# Computed effects of mutations in a nanobody against the archaeal protein ThiS

The surface of the target covered by this binder is a largely greasy patch bordered by polar loops and by the protein's C-terminal tail. The target is the thiamine biosynthesis protein ThiS from Archaea, a small sulfur carrier with a ubiquitin-like fold. The binder is a nanobody, a single antibody domain that makes contact through three variable loops (CDR1 to CDR3) and part of its framework.

Target sequence: MRVVLTGAGLDTEIEIDAGSSIHDILVKANIHPSTVIVSYDEKILPHNTSIDDDLTLALIIVSSGG

Starting nanobody sequence: EVQLQESGGGLVQAGGSLRLSCAASGSISSFALNGWYRQAPGKQREVVAVIDKDGETYYVDSVKGRFTISRDNAKNTVYLQMNSLKPEDTAVYYCNVSLSGGIDDHEWGKGTLVTVSS

Predicted starting complex, target first:
Amino acid sequence: MRVVLTGAGLDTEIEIDAGSSIHDILVKANIHPSTVIVSYDEKILPHNTSIDDDLTLALIIVSSGG
Amino acid sequence: EVQLQESGGGLVQAGGSLRLSCAASGSISSFALNGWYRQAPGKQREVVAVIDKDGETYYVDSVKGRFTISRDNAKNTVYLQMNSLKPEDTAVYYCNVSLSGGIDDHEWGKGTLVTVSS
């Protein structure tokens, strides 16, 4: 499946297997999962969310508070 | 079904503080993600801060160092402590929870208005 990553200075597309997690998508795109959160349809998706269809994800740069 | 109710909004002068609460009808410790969002007049709703299942917190750049998200599992409540408030923080603040790993597994609160006067 094809996943478009936008935001955080990115406008790129990756191909990945259906059922992959947000974490897997970020790793494949060479993005450290700790540096971004991922938005879809105005909602932040947990990094363990499984993606089964082509879609566009918006990346938001964040700081850890912790 | 999980129900969310925000409280703690109001009118405050710039430089002031408010603490928002989001009470959940279910156990918040089981949610994959809890978050605070805001929508200013004429703008799209945007994320402010999130806290994950492990207690790790993440903030957008515009609120880092001023806002703190926290969670009290015993009270099933998520908080947003807002300090050093600015007029641009004026918005309706919403809480949202992600229940599991599904794209559609989210619940929204009804929102609470925060107005910051200069």

Residues are numbered sequentially along each chain, so nanobody positions do not follow an antibody scheme. On the target, I37, I44 and V62 form the greasy part of the site. Y40, K43, L45, P46, N48 and T49 lie in loops beside it, and S63, S64 and G65 form an exposed edge near the C-terminus.

In the starting design, binder residues L33, Y37, V47 and V50 cover target I44, and V47 and V50 also reach I37. Binder T57 and Y59 pair through their backbones with target G65 and S63, while Y58 lies between them against I37, V62 and S64. From CDR3, S98 touches P46, I103 reaches Y40, L45 and I51, and H106 and W108 rest on K43.

Both the structures and the binding effects below are computed, not measured; they are plausible, but remain predictions. Each round compares a variant with the template, the best design so far.

Round 1. The mutations are V50I and Y59K, both in CDR2. V50 packs against target I37 and I44; Y59 pairs through its backbone with S63 and lays its side chain on G65. The double mutant comes out behind in the prediction, and the starting design remains the template. The model does not settle on one placement for the variant, so its new contacts cannot be read. Losing the aromatic ring at 59 may contribute, but the two mutations are not separated.

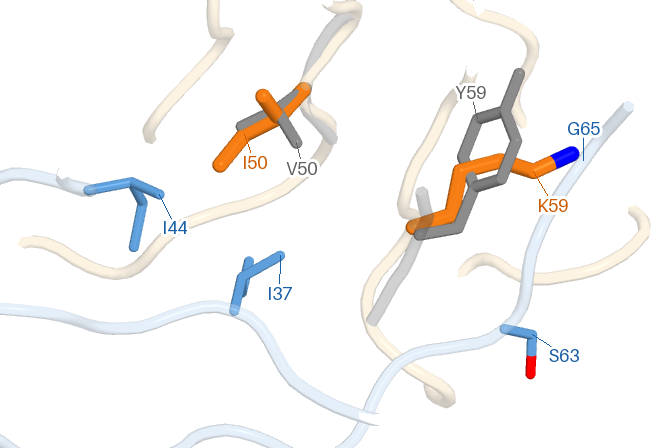
Close-up of V50I and Y59K laid onto the starting design's pose, with old side chains gray, new ones orange and target residues I37, I44, S63 and G65 blue. Each close-up shows one of several predicted models, with close polar atoms joined by dashes; the text counts only contacts that most of the models share.

Round 2. The mutation is S100D in CDR3. S100 sits at the rim of the interface, only grazing target P46. The change is predicted to be tolerated, with no real gain or loss, and the template stays as it was. D100 now lies loosely near N48 instead. A charge that makes no firm contact probably has little to contribute.

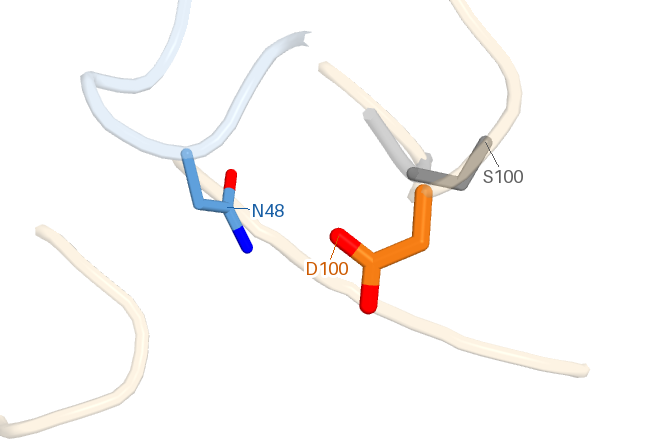
Close-up of S100D with target residue N48.

Round 3. The mutation is Y59W in CDR2. Y59 holds target S63 through a backbone pair and covers G65 with its ring. Computed binding goes up plainly, and W59 is carried forward in the new template. The backbone pair with S63 persists, while the side chain now packs on S63, S64 and G65. The backbone of G101 also gains a hydrogen bond to T49, although V50 loses I37 and K64 loses S63. The larger aromatic surface of tryptophan likely accounts for the wider cover.

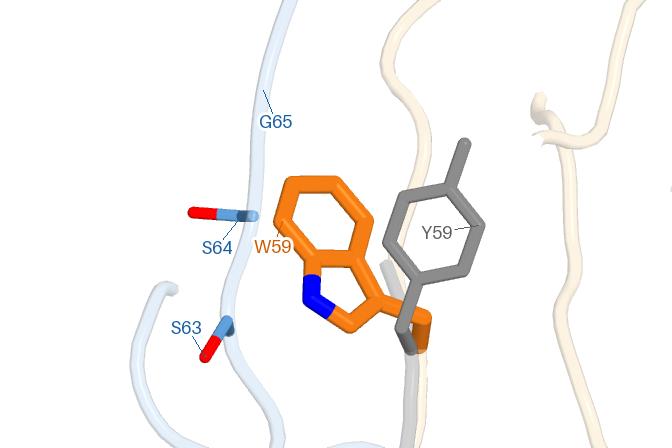
Close-up of Y59W with target residues S63, S64 and G65.

Round 4. The mutations are Y58L and W59Y. In the template, Y58 packs on target I37, V62 and S64, and W59 covers S63, S64 and G65 while pairing with S63. Together they are predicted to be strongly damaging, so the template is retained. No settled placement emerges from which to read new contacts. Since W59Y merely restores the starting residue, and the starting design trails the template by less than this, Y58L probably carries part of the loss.

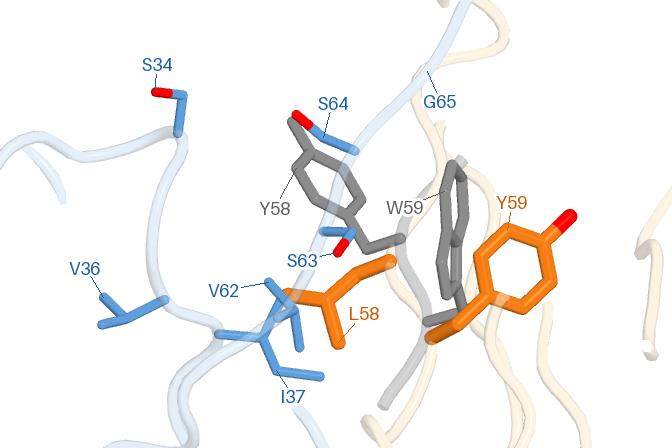
Close-up of Y58L and W59Y laid onto the template's pose, with target residues S34, V36, I37, V62, S63, S64 and G65.

Round 5. The mutation is A32E in CDR1. A32 makes a small contact with target P46. Computed binding is essentially unchanged, and A32 stays in the template. E32 keeps the contact with P46 and adds a hydrogen bond to N48, while the backbone of G101 loses its bond to T49. The polar gain and the loss nearby may roughly cancel.

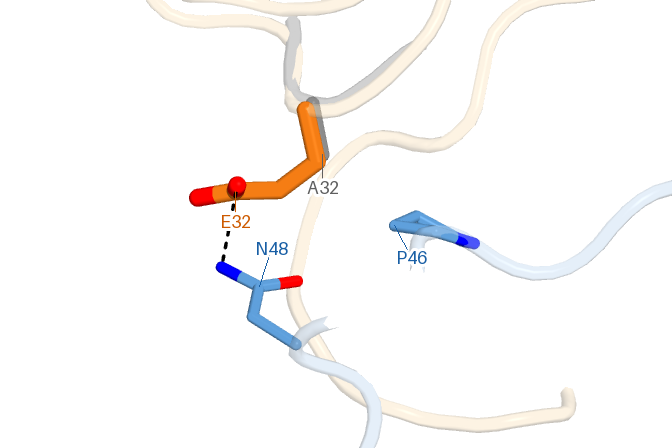
Close-up of A32E with target residues P46 and N48.

Round 6. The mutations are T57A and W59H. T57 pairs through its backbone with target G65, and W59 packs on S63, S64 and G65 while pairing with S63. The prediction puts this variant far behind, and the template does not change. Again the model gives no dependable placement, and so no contacts to compare. Histidine offers a smaller aromatic surface than tryptophan, a possible cause, but the share due to T57A is unknown.

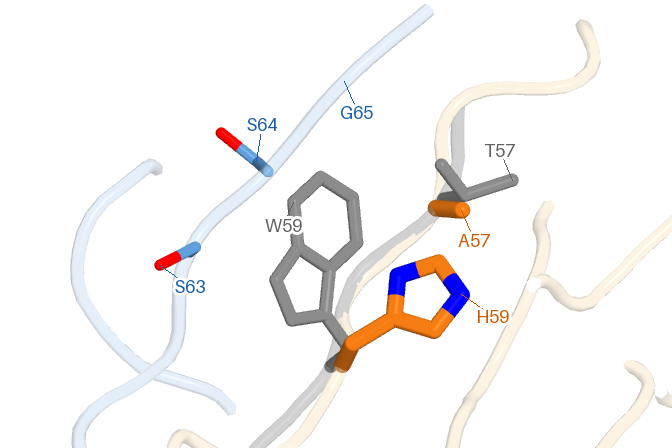
Close-up of T57A and W59H laid onto the template's pose, with target residues S63, S64 and G65.

Round 7. The mutation is G55E, at the tip of CDR2. G55 comes only marginally near target G66. The change is predicted to be tolerated, with binding about level, and G55 is kept. E55 skims G65 and G66 without a firm contact. The added charge seems to find no partner here.

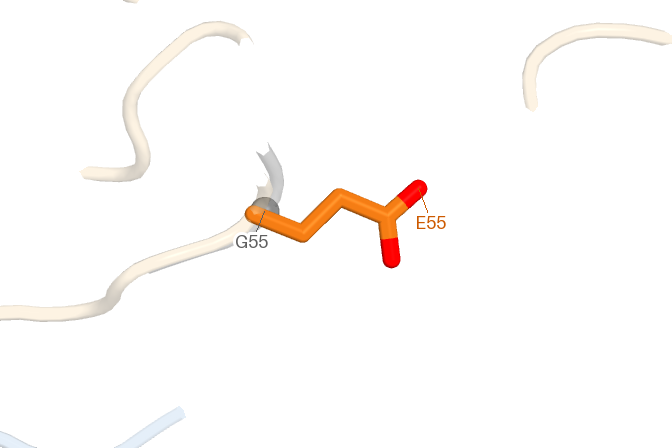
Close-up of G55E, where no target residue is close enough to be drawn.

Round 8. The mutation is V50F. V50 sits in the middle of the interface, packing on target I44. Computed binding goes down by a large margin, and the template keeps valine. F50 packs on I37 but no longer on I44, and the neighbouring Y58 loses its own contact with I37. Phenylalanine is much bulkier than valine, and probably crowds this central spot.

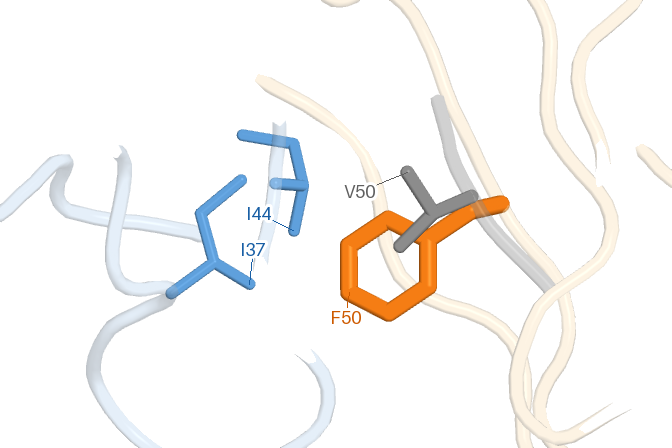
Close-up of V50F with target residues I37 and I44.

Round 9. The mutation is Y58R. Y58 lies against target I37, V62 and S64. The swap makes no clear difference in the prediction, so Y58 remains in the template. R58 packs on the same three residues. The long carbon chain of arginine can plausibly stand in for the tyrosine ring.

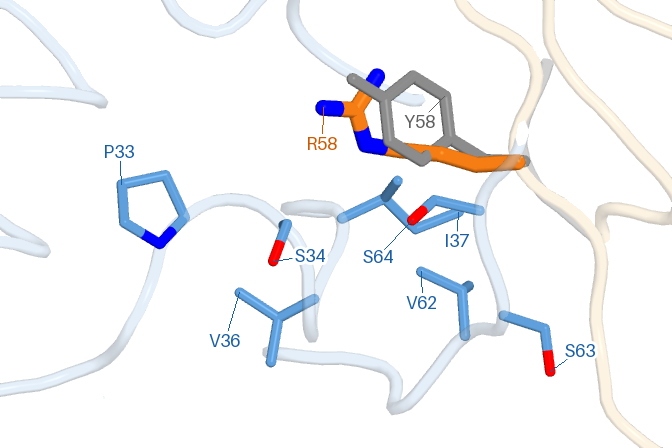
Close-up of Y58R with target residues P33, S34, V36, I37, V62, S63 and S64.

Round 10. The mutations are W59H and G102S. W59 packs on target S63, S64 and G65 and pairs with S63, while G102 in CDR3 only brushes T49. The pair is predicted to be severely damaging, and the template is unchanged. The nanobody shifts to a different placement, in which H59 has no stable contact and S102 lies loosely near G7, A8 and A58. Loss of the broad tryptophan surface is a likely factor, though G102S is not tested alone.

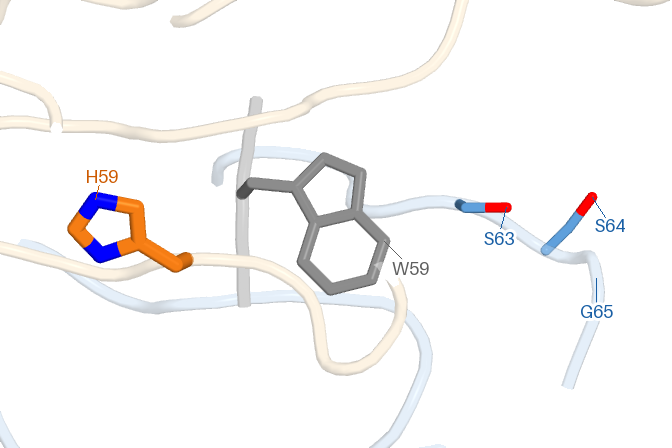
Close-up of W59H with target residues S63, S64 and G65.

Round 11. The mutations are A32E and Y58K. A32 touches target P46; Y58 packs on I37, V62 and S64. The double mutant comes out ahead in the prediction by a plain step, and both E32 and K58 enter the new template. E32 packs on P46 and hydrogen-bonds to N48. K58 keeps the contacts of Y58, adds S34, and its side chain hydrogen-bonds to the backbone of P33. The backbone of G101 now pairs with S50 rather than bonding to T49, and I103 packs on L45. As A32E alone changes little in round 5, lysine's long, polar-tipped chain may matter more, but Y58K is not tested by itself.

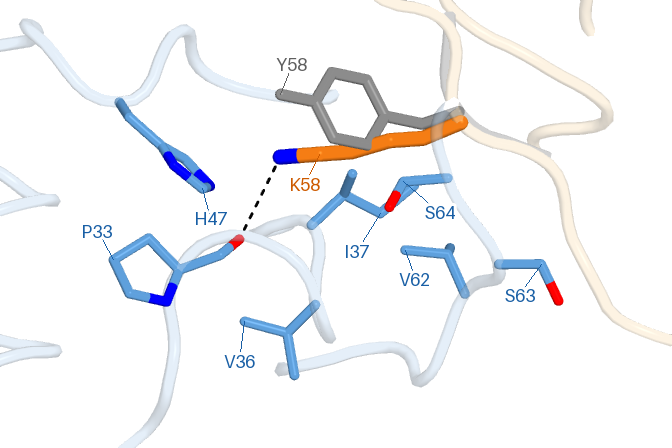
Close-up of Y58K with target residues P33, V36, I37, H47, V62, S63 and S64.

Round 12. The mutation is L33N in CDR1. L33 packs on target I44 and P46. Computed binding goes down plainly, and leucine stays. N33 retains P46 but loses I44; I103 gains T49, while K58 loses its hydrogen bond to P33. A polar side chain is probably a poor match for the greasy surface of I44.

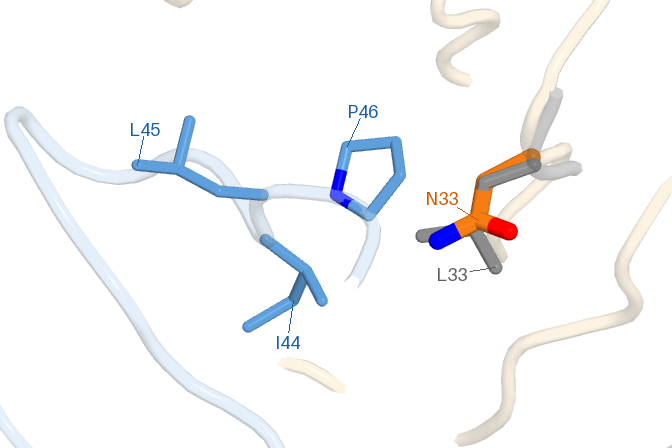
Close-up of L33N with target residues I44, L45 and P46.

Round 13. The mutation is S98Y in CDR3. S98 is a small residue resting on target P46. The variant falls plainly behind in the prediction, and the template keeps serine. Y98 packs on L45 and P46, and the H106 side chain gains a hydrogen bond to the backbone of I44. Against this, E32 loses P46, K58 loses its bond to P33, and the G101 backbone loses S50. The bulk of tyrosine may disturb its neighbours more than its new contact repays.

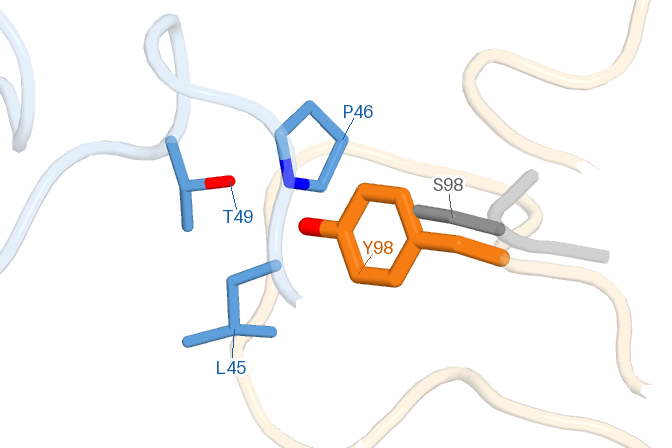
Close-up of S98Y with target residues L45, P46 and T49.

Round 14. The mutation is I103V in CDR3. I103 packs on target Y40 and L45. Valine is predicted to be tolerated, with binding about equal, and isoleucine remains in the template. V103 touches the same two residues. Both side chains are greasy and branched, so the small loss of size seems to matter little.

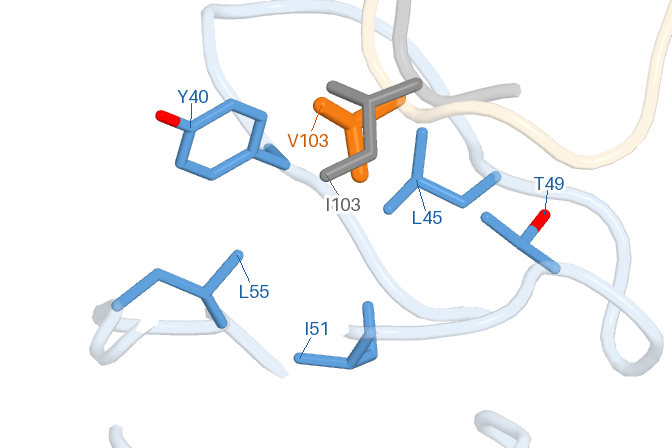
Close-up of I103V with target residues Y40, L45, T49, I51 and L55.

Round 15. The mutations are G101S and H106W. The G101 backbone pairs with that of target S50, and H106 packs on K43. Taken together, they leave computed binding level, so the template stands. S101 keeps the pairing and adds contact with N48, W106 still packs on K43, and I103 gains T49. These extra contacts bring no visible benefit, and the contacts do not show why.

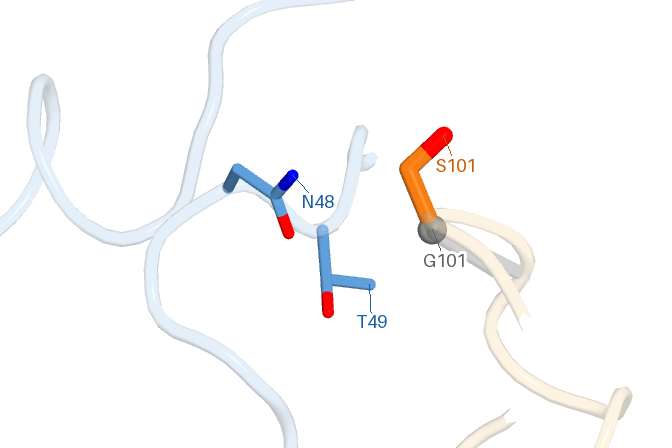
Close-up of G101S with target residues N48 and T49.

Round 16. The mutations are G101K and I103V. G101 pairs through its backbone with target S50, and I103 packs on Y40 and L45. The double mutant is predicted to be neither better nor worse, and neither change is adopted. K101 keeps the pairing and packs on N48, and V103 holds Y40 and L45, but K58 loses its hydrogen bond to P33. That bond therefore does not appear decisive on its own.

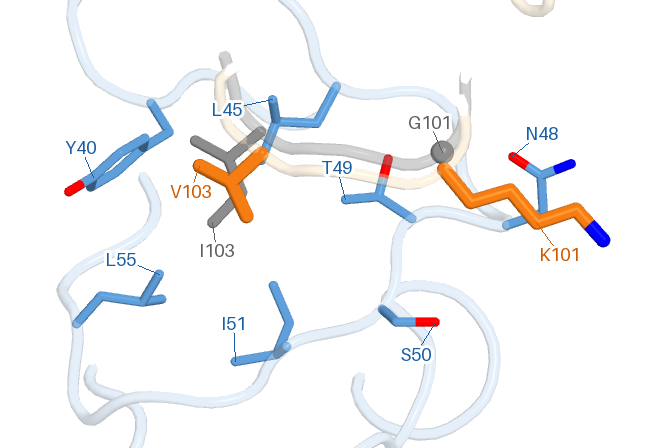
Close-up of G101K and I103V with target residues Y40, L45, N48, T49, S50, I51 and L55.

Round 17. The mutation is K58L. K58 packs on target S34, I37, V62 and S64, and its side chain hydrogen-bonds to the backbone of P33. Computed binding goes down sharply, and lysine is retained. L58 touches only V62 and S64. Leucine is shorter and has no polar end, which may explain why it holds less of this mixed surface.

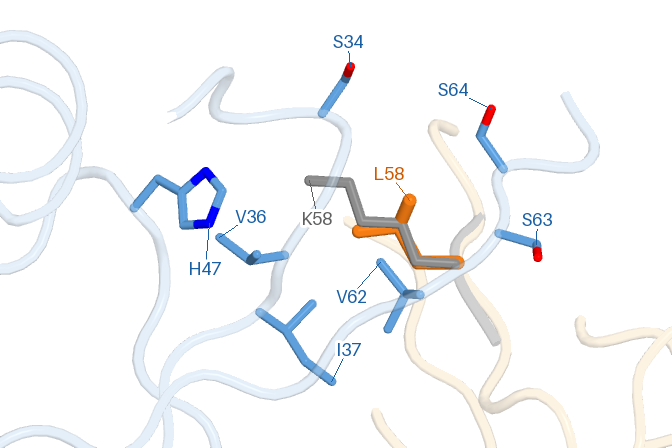
Close-up of K58L with target residues S34, V36, I37, H47, V62, S63 and S64.

Round 18. The mutation is S98N. S98 packs on target P46. Asparagine is predicted to be advantageous by a plain margin, and N98 joins the new template. It still packs on P46, while the G101 backbone exchanges its pairing with S50 for a hydrogen bond to T49. These contacts hardly explain the gain; asparagine's moderate size may suit the spot.

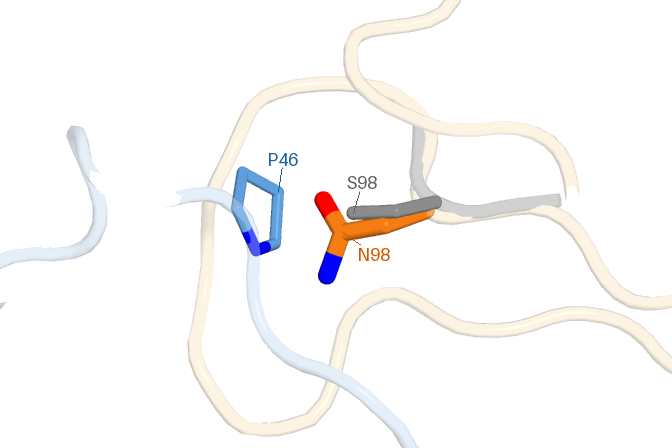
Close-up of S98N with target residue P46.

Round 19. The mutations are K58A and G101E. K58 packs on target S34, I37, V62 and S64 and bonds to the P33 backbone; the G101 backbone bonds to T49. The variant lands far behind in the prediction, and the template is kept. A58 reaches only V62 and S64, while E101 pairs through its backbone with S50. The short alanine is a likely cause, given the similar loss with K58L, but G101E may contribute.

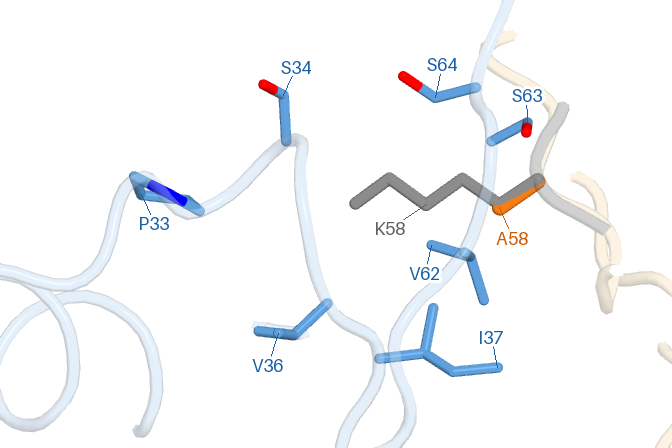
Close-up of K58A with target residues P33, S34, V36, I37, V62, S63 and S64.

The best design overall is the template left by round 18. It carries A32E, Y58K, Y59W and S98N, and its computed binding is far above that of the starting nanobody.

Final nanobody sequence: EVQLQESGGGLVQAGGSLRLSCAASGSISSFELNGWYRQAPGKQREVVAVIDKDGETKWVDSVKGRFTISRDNAKNTVYLQMNSLKPEDTAVYYCNVNLSGGIDDHEWGKGTLVTVSS

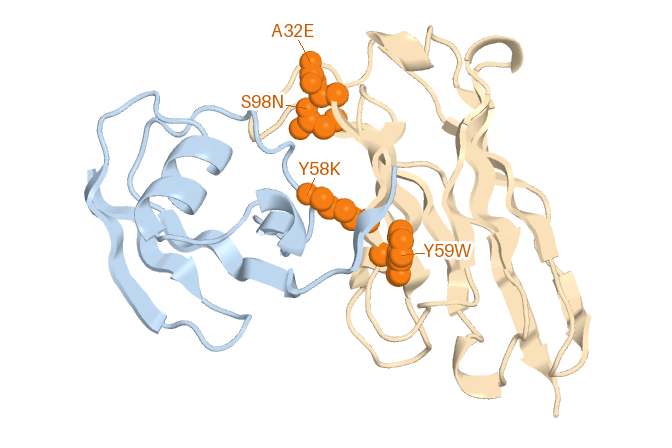
The whole final complex, with the target pale blue, the binder pale orange and the side chains that differ from the start shown as orange spheres.

What this target wants from a binder, as far as the predictions go, is a compact greasy centre, a broad aromatic group on the C-terminal edge and a long side chain between them. At the centre, binder position 33 favors leucine over asparagine against I44. Position 50 favors valine: phenylalanine is strongly damaging, and isoleucine fails only in company with Y59K.

At position 59, tryptophan over S63, S64 and G65 is favored over tyrosine. Histidine and lysine fare poorly there, but always alongside a second mutation. Position 58 needs reach across I37, V62 and S64. Tyrosine and arginine perform alike, and lysine belongs to an improved pair; leucine is to be avoided, and probably alanine too.

Beside P46, position 98 favors asparagine over serine and disfavors bulky tyrosine. Glutamate at 32 can bond to N48, but is neutral when tested alone. Positions 55 and 100 tolerate an acidic residue without benefit, and 103 accepts valine in place of isoleucine. Serine or lysine at 101 and tryptophan at 106 are tolerated in the pairs tested. The predictions thus favor protecting positions 33, 50, 58 and 59 first, and judging a new contact by what its neighbours lose.